Scientist: A tyrosine in a loop of our target, a bacterial heme-binding protein, meets two helices of an 84-residue minibinder.

The target sequence is: MNLELALRMCEASVKQAGREGALISVAVVDAGGHLVAFQRMDGSEIAGPALAPGKAYTAVAHRMSTADLAPLVAPGGELYGLAGDRYVCFGGGIPLRDSGEGRRVVGAVGVSGGTVAQDVACAEAAASLWDGG

The starting binder is: GLEQQDRETEAAMARALARGRELGAPSSADKYGQRFKLYADHFKRLAEELRKDPGRARELEREMRRTLVIMRKILAQFLRAPSQ

Structure prediction before any mutation:
């Protein structure tokens, strides 16, 4: 993960938000969950700067998309109660995996500000620029 | 008791959600509100089971306490999401 690619990923997410009619915040983090790039659209919700990096961190920490985590942390799910103080388990966080045999999580993107479906679509647009390394 | 703690927690969440919408975080309020409701509904189901089967009180009350902890964590997370 490098800054140049992370910035392009943020831009792709923001462009997708325009197509969705949503105002988002987008964050890209590295394998350690440390912020590499962040963009906030004008007029986006004040919660976005907390939620977008939180979704990205959650995706790295658990090596899975936050859309996939969401039903697991609900009543009846195997990870019931996991969505505590530090994890943001709403769709819109997507891990980035290298092309190696282990498919290591090397970073993540997180998006917030729209509906869950819009956040996911914007995160997918960013993730599409990642081609496995 | 546990049901009073539930009522207090639900009231606090309702106030927080209303304030979050007022302060310009309606999508966040929707997300946390929907998540919270899943657990609040679960608490109510456990309370009904306890009334029907008091012999399971130890088990059911343990799960009710766990559910309240999670509801409070969702509330705390929402209150932090708009940034202090």
């Amino acid at each position: 993960m490098n800054l140049e690619l992370a910035l392009r990923m943020c831009e792709a997410s923001v462009k997708q938000a325009g197509r969705e009619g949503a105002l988002i915040s987008v964050a890209v983090v590295d394998a350690g969950g440390h912020l590499v790039a962040f963009q906030r659209m004008d007029g986006s919700e004040i919660a976005g700067p907390a939620l977008a990096p939180g979704k990205a961190y959650t995706a790295v920490a658990h090596r899975m998309s936050t859309a996939d985590l969401a039903p697991l942390v609900a009543p009846g799910g195997e990870l019931y109660g996991l969505a505590g103080d530090r994890y943001v388990c709403f769709g819109g966080g997507i891990p980035l995996r290298d092309s190696g045999e282990g498919r290591r999580v090397v970073g993540a993107v997180g998006v917030s500000g729209g509906t869950v479906a819009q956040d996911v679509a914007c995160a997918e647009a960013a993730a599409s620029l990642w081609d496995g390394g | 008791g546990l049901e009073q703690q539930d009522r207090e927690t639900e009231a606090a969440m309702a106030r927080a959600l209303a304030r979050g919408r007022e302060l310009g975080a309606p999508s966040s309020a929707d997300k946390y509100g929907q998540r919270f409701k899943l657990y609040a509904d679960h608490f109510k189901r456990l309370a009904e089971e306890l009334r029907k089967d008091p012999g399971r009180a130890r088990e059911l009350e343990r799960e009710m306490r766990r559910t309240l902890v999670i509801m409070r964590k969702i509330l705390a997370q929402f209150l932090r999401a708009p940034s202090q």

Colleague: That is target Tyr80. All structures and binding effects here are computed, and would take experiments to confirm.

Scientist: Binder Arg66 rests against target Tyr80 and hydrogen-bonds to its backbone, while binder Arg80 grazes target Asp85. True or false: with p.Arg66Phe/p.Arg80Lys, the binder no longer binds as well as the start.

Colleague: True, predicted binding is far worse, with no reliable placement on the target. Losing the hydrogen bond may matter, but neither change is isolated. The start remains the incumbent, our best design so far.

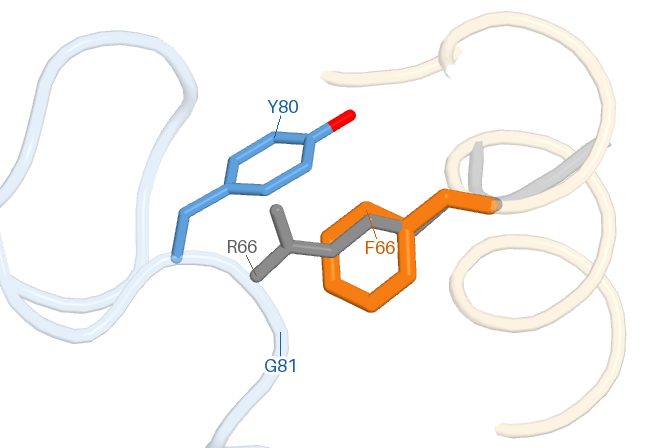
Binder p.Arg66Phe is overlaid on the earlier pose, old side chain gray and new orange, with target Tyr80 and Gly81 in blue. The close-ups each come from a single predicted structure, whose polar contacts are dashed; a bond that most other predictions lack is treated as absent in the text.

Scientist: Binder Thr67 hydrogen-bonds to target Tyr80. I'm deciding whether to order p.Thr67Leu. Does it bind better or worse?

Colleague: Far worse in the prediction, which finds no convincing complex. Leucine lacks the hydroxyl and adds bulk, so a small polar group probably suits this spot.

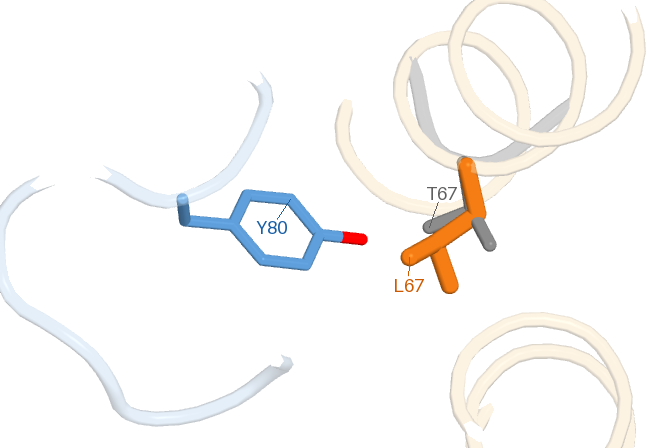
Binder p.Thr67Leu is overlaid on the earlier pose beside target Tyr80.

Scientist: Binder Pro26 brushes target Glu45, and the backbone of binder Ser28 hydrogen-bonds to it. Is p.Pro26Trp/p.Ser28His an upgrade?

Colleague: No, a large predicted downgrade, with no trustworthy pose. The bulky rings may crowd the start of helix 2, though either could be responsible.

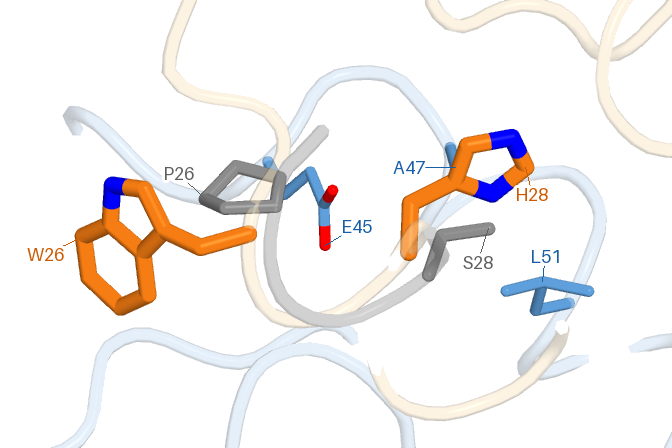
Binder p.Pro26Trp/p.Ser28His appears with target Glu45, Ala47 and Leu51.

Scientist: Binder Ser28 has that backbone bond, while binder Arg35 touches target Phe90 and hydrogen-bonds to the target's Cys89 backbone. True or false: p.Ser28Ala/p.Arg35Leu weakens binding.

Colleague: False; modelled binding is far better, and this mutant becomes the incumbent. Ala28 keeps the backbone bond, and Leu35 lies against target Ala83 and Phe90. Binder Tyr39 gains target Ala83, while binder His42 leaves target Tyr80. Alanine's helix preference or leucine's nonpolar surface could help, but I can't divide the credit.

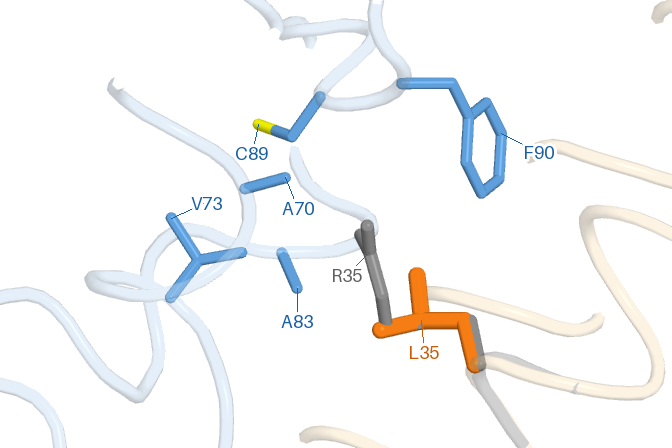
Binder p.Arg35Leu appears with target Ala83, Cys89 and Phe90.

Scientist: Given Leu35's contacts with target Ala83 and Phe90, would p.Leu35Ser bind better or worse?

Colleague: Neither, the prediction is about the same, so leucine stays. Serine touches only Phe90, and binder Tyr39 loses target Ala74. Leucine's extra packing seems dispensable, so the earlier gain may owe more to removing arginine or adding Ala28.

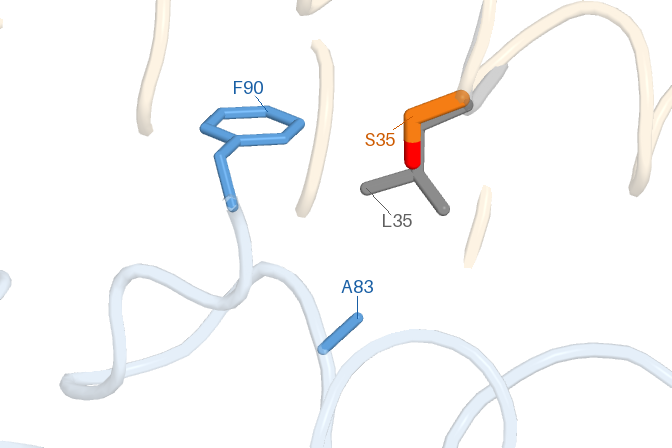
Binder p.Leu35Ser appears with target Ala83 and Phe90.

Scientist: Binder Ile70, in helix 3, sits against target Tyr80 and Gly81. Is p.Ile70Val an upgrade?

Colleague: No, more of a predicted sidegrade, and it isn't kept. Valine retains only Gly81, and binder Leu35 loses target Ala83. A slightly smaller branched side chain apparently suffices.

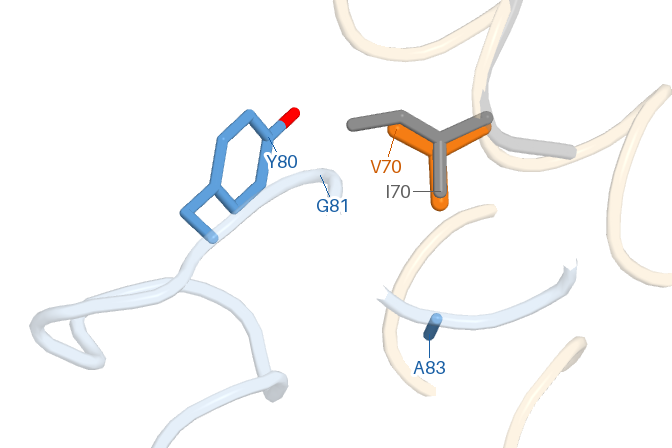
Binder p.Ile70Val appears with target Tyr80, Gly81 and Ala83.

Scientist: Binder Ile74 contacts target Ala83. True or false: with p.Ile74Tyr, binding falls below the incumbent's.

Colleague: True, it is predicted to fall sharply, and no dependable pose emerges. The ring is probably too large to fit against this target loop.

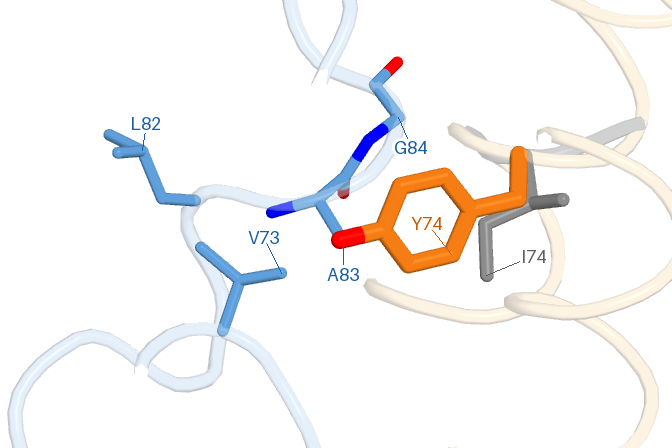
Binder p.Ile74Tyr is overlaid on the earlier pose near target Leu82, Ala83 and Gly84.

Scientist: Binder Lys31, in helix 2, touches target Phe90 and Val116. It also hydrogen-bonds to the target's Gly114 backbone, forms a salt bridge with its Asp119 and sits near its like-charged Lys55. If I order p.Lys31Ile, should I expect better or worse binding?

Colleague: Expect far worse; the mutant has no credible docking. A branched, nonpolar side chain may fit poorly among those polar groups, with which it cannot hydrogen-bond.

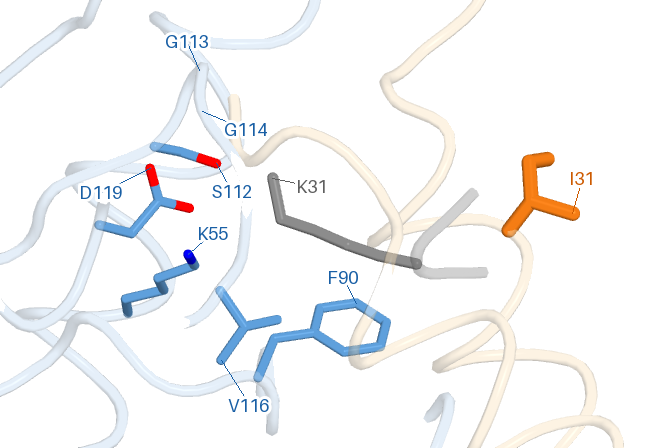
Binder p.Lys31Ile is overlaid on the earlier pose near target Lys55, Phe90, Gly114, Val116 and Asp119.

Scientist: Binder Gln77 hydrogen-bonds to the backbone of target Asp85 and Tyr87. Is p.Gln77Arg an upgrade?

Colleague: No, a computed sidegrade, so glutamine stays. Arginine touches target Gly84 and Arg86 and bonds to the target backbone at Asp85 and Arg86, while binder Ser27 loses its side-chain bond to target Glu45. The gains and losses plausibly cancel.

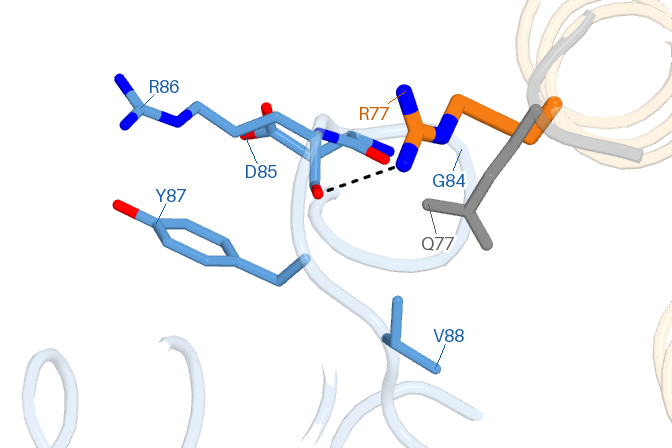
Binder p.Gln77Arg appears with target Gly84, Asp85, Arg86 and Tyr87.

Scientist: Binder Ala28 bonds through its backbone to target Glu45. True or false: p.Ala28Asn binds less well than the incumbent.

Colleague: True, far less well by prediction. Asparagine keeps that bond and reaches target Ala47 and Leu51, but binder Ala81 loses Leu51. Pressing a polar amide against this nonpolar patch may be costly.

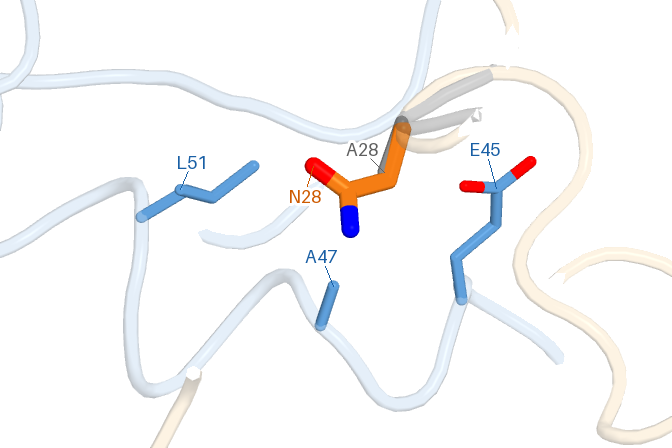
Binder p.Ala28Asn appears with target Glu45, Ala47 and Leu51.

Scientist: Binder Ala81 touches target Leu51 in the incumbent. I'm considering p.Ala81Met. Better or worse?

Colleague: Neither, predicted binding is similar, and alanine remains. Methionine keeps Leu51 and adds target Ala50, so there seems to be room but little reward for filling it.

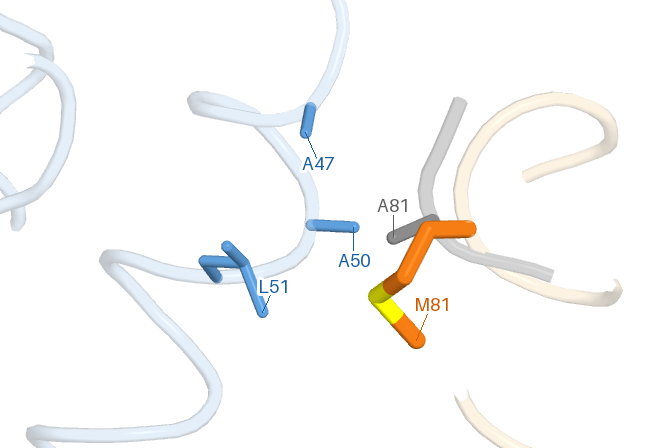
Binder p.Ala81Met appears with target Ala47, Ala50 and Leu51.

Scientist: Back to binder Lys31, which pairs with target Asp119 near target Lys55. Is p.Lys31Glu an upgrade?

Colleague: No, a modelled sidegrade, not carried forward. Glutamate still touches target Phe90 and Val116, but loses the Gly114 bond and faces Asp119's like charge. Binder Ala25, Ser27 and His42 gain contacts with target Glu45, Gly114 and Tyr80, respectively. Those, with relief of the Lys55 repulsion, may compensate. The salt bridge looks optional.

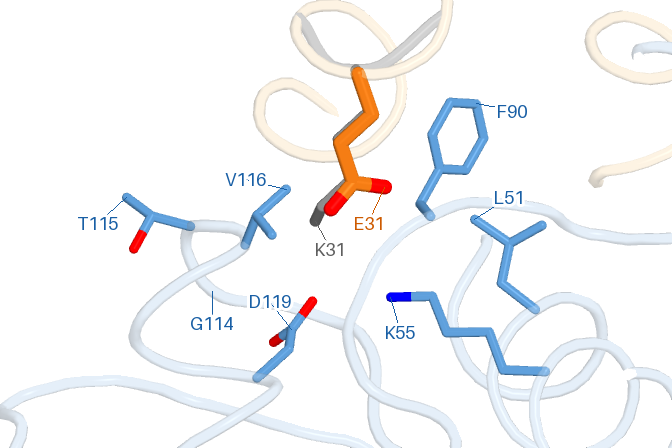
Binder p.Lys31Glu appears with target Lys55, Phe90, Val116 and Asp119.

Scientist: Binder Glu63 skims target Tyr80, and binder Ile70 contacts target Tyr80 and Gly81. True or false: p.Glu63Tyr/p.Ile70Val weakens binding.

Colleague: False; it is predicted to bind about as well, so the incumbent stands. Tyr63 finds no lasting contact, and Val70 only grazes target Gly81 and Ala83. Since valine alone is also neutral, position 63 probably contributes little.

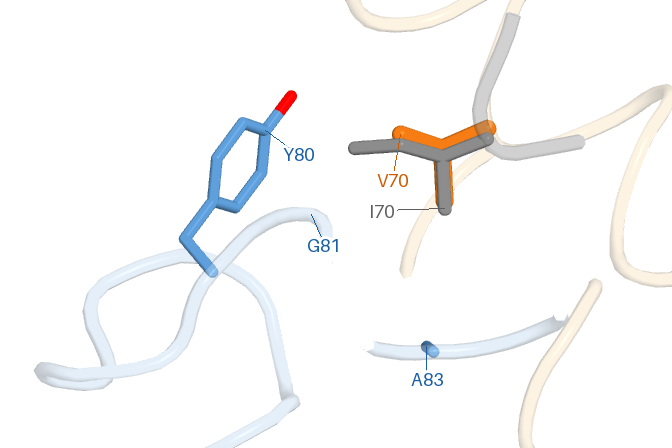
Binder p.Ile70Val is shown beside target Tyr80, Gly81 and Ala83.

Scientist: Binder Ala28 offers just its backbone bond to target Glu45. Would p.Ala28Tyr bind better or worse?

Colleague: Worse; predicted binding drops. Tyrosine keeps the bond and meets target Ala47 and Leu51, but binder Tyr32 and Ala81 both lose Leu51. Larger residues seem to displace their neighbours, though size can't be everything, since asparagine fares worse.

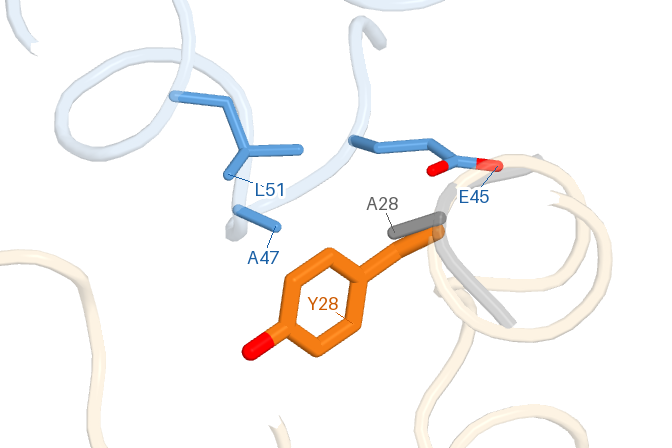
Binder p.Ala28Tyr appears with target Glu45, Ala47 and Leu51.

Scientist: Binder Ala25, in a loop, lightly brushes target Glu45, Ile46 and Ala47. Is p.Ala25Phe an upgrade?

Colleague: No, a predicted sidegrade, so alanine stays. The ring settles against those residues and binder His42 regains target Tyr80, but target Glu45 loses its packing with binder Pro26 and its bond to the binder's Ser27 side chain. That looks like an even trade.

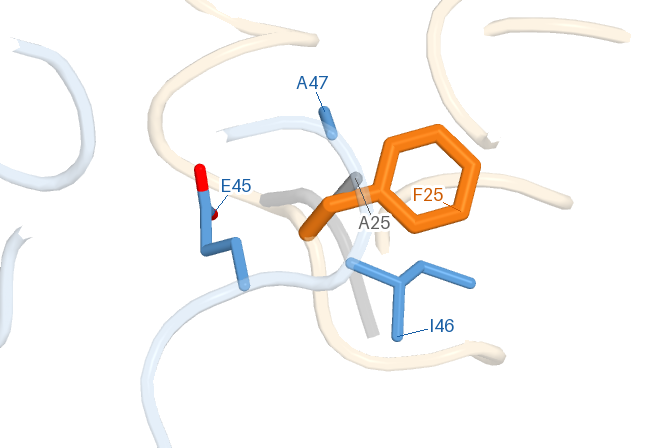
Binder p.Ala25Phe appears with target Glu45, Ile46 and Ala47.

Scientist: Binder Lys31 still bonds to target Gly114 and Asp119, near target Lys55. True or false: with p.Lys31Gln, the binder no longer binds as well.

Colleague: False; predicted binding improves, making this the incumbent. Glutamine gives up the salt bridge but keeps target Phe90, Val116 and the Gly114 bond. Binder Ala25 and His42 gain target Glu45 and Tyr80, respectively, while binder Tyr39 loses target Ala83. A neutral amide probably helps by hydrogen-bonding without repelling either nearby charge.

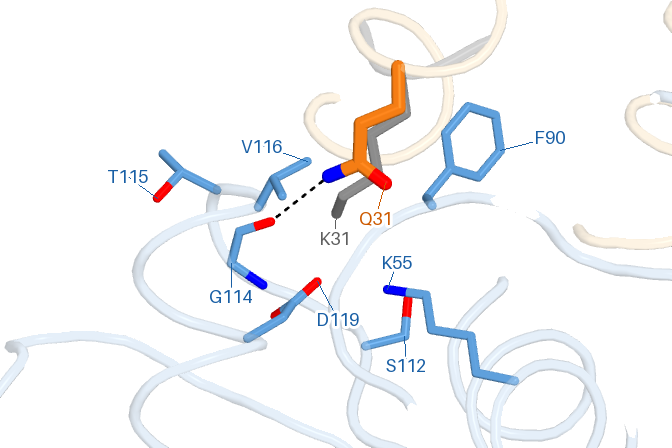
Binder p.Lys31Gln appears with target Lys55, Phe90, Gly114, Val116 and Asp119.

Scientist: Binder Ala25 now rests on target Glu45, and binder Tyr32 on target Leu51 and Phe90. I'm weighing an order for p.Ala25Lys/p.Tyr32Val. Better or worse?

Colleague: Far worse, computationally, with no well-defined complex. I suspect valine cannot span the surface the tyrosine ring covers, but the lysine could also contribute.

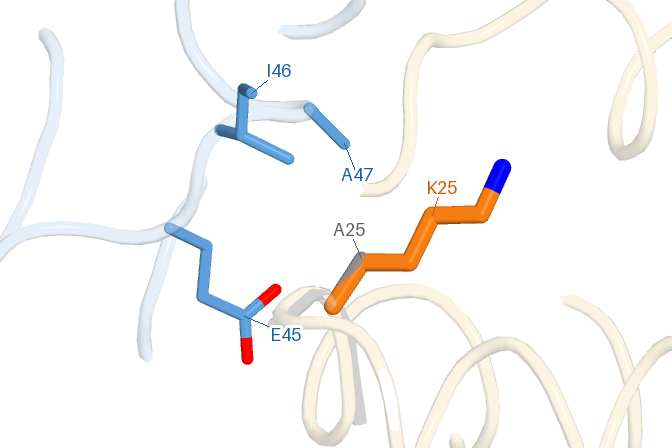
Binder p.Ala25Lys appears with target Glu45, Ile46 and Ala47.

Scientist: Binder Pro82, late in helix 3, scarcely reaches target Ile46 and Ala47. Is p.Pro82Ile an upgrade?

Colleague: Yes, a predicted upgrade, and the new incumbent. Isoleucine only grazes Ile46, binder Gly24 loses its backbone bond to that residue, and binder Lys73 leaves target Gly84. The contacts don't explain the gain; perhaps replacing proline steadies the helix.

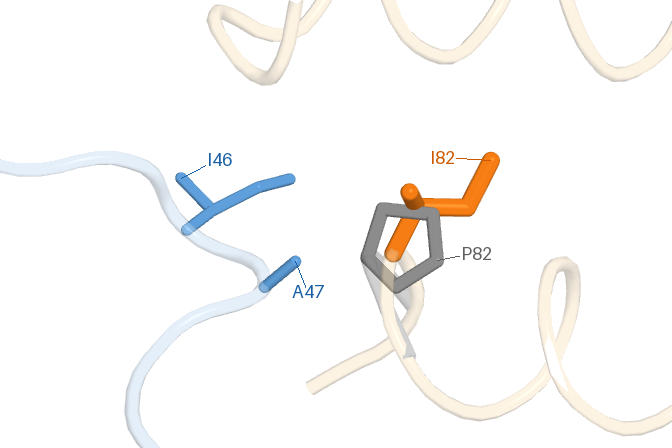
Binder p.Pro82Ile appears with target Ile46 and Ala47.

Scientist: Binder Gln31 touches target Phe90 and Val116 and bonds to target Gly114. True or false: p.Gln31Glu binds less well.

Colleague: False; modelled binding is about the same, and glutamine stays. Glutamate keeps the packing, loses the bond and sits near negative target Asp119. The contacts don't explain the tie, but it suggests the Gly114 bond is dispensable too.

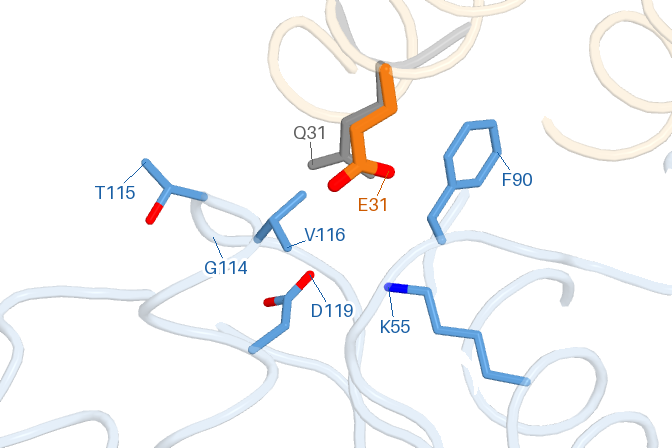
Binder p.Gln31Glu appears with target Phe90, Gly114, Val116 and Asp119.

Scientist: Which design is best overall?

Colleague: The mutant carrying p.Ser28Ala/p.Lys31Gln/p.Arg35Leu/p.Pro82Ile, which has a confidently modelled interface and is predicted to bind far better than the start.

Its sequence is: GLEQQDRETEAAMARALARGRELGAPSAADQYGQLFKLYADHFKRLAEELRKDPGRARELEREMRRTLVIMRKILAQFLRAISQ

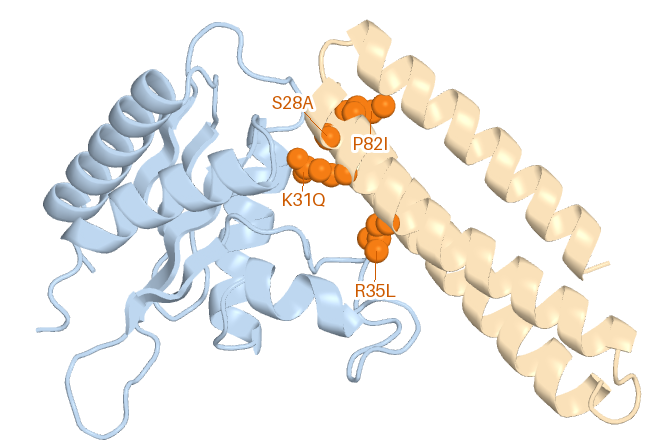
The final complex shows the target in pale blue and the binder in pale orange, with side chains that differ from the start as orange spheres.

Scientist: So what does this target want from a binder?

Colleague: The predictions favor surrounding target Tyr80 with binder Tyr39, His42, Arg66 and Thr67, plus isoleucine or valine at 70, preserving the hydrogen bonds from 66 and 67. Binder Lys73, Gln77 and Arg80 supply polar partners for the target loop around Asp85.

At target Phe90, they favor a long polar side chain at binder position 31, glutamine or glutamate, with leucine or serine at 35 and probably an aromatic ring at 32. Target Glu45 takes backbone hydrogen bonds from binder Ser27 and Ala28, and isoleucine is preferred to proline at binder position 82.

They argue against asparagine or bulky rings at binder position 28, isoleucine at 31, leucine at 67 and tyrosine at 74. Extra packing from binder positions 25 and 81 is tolerated, but brings no predicted gain.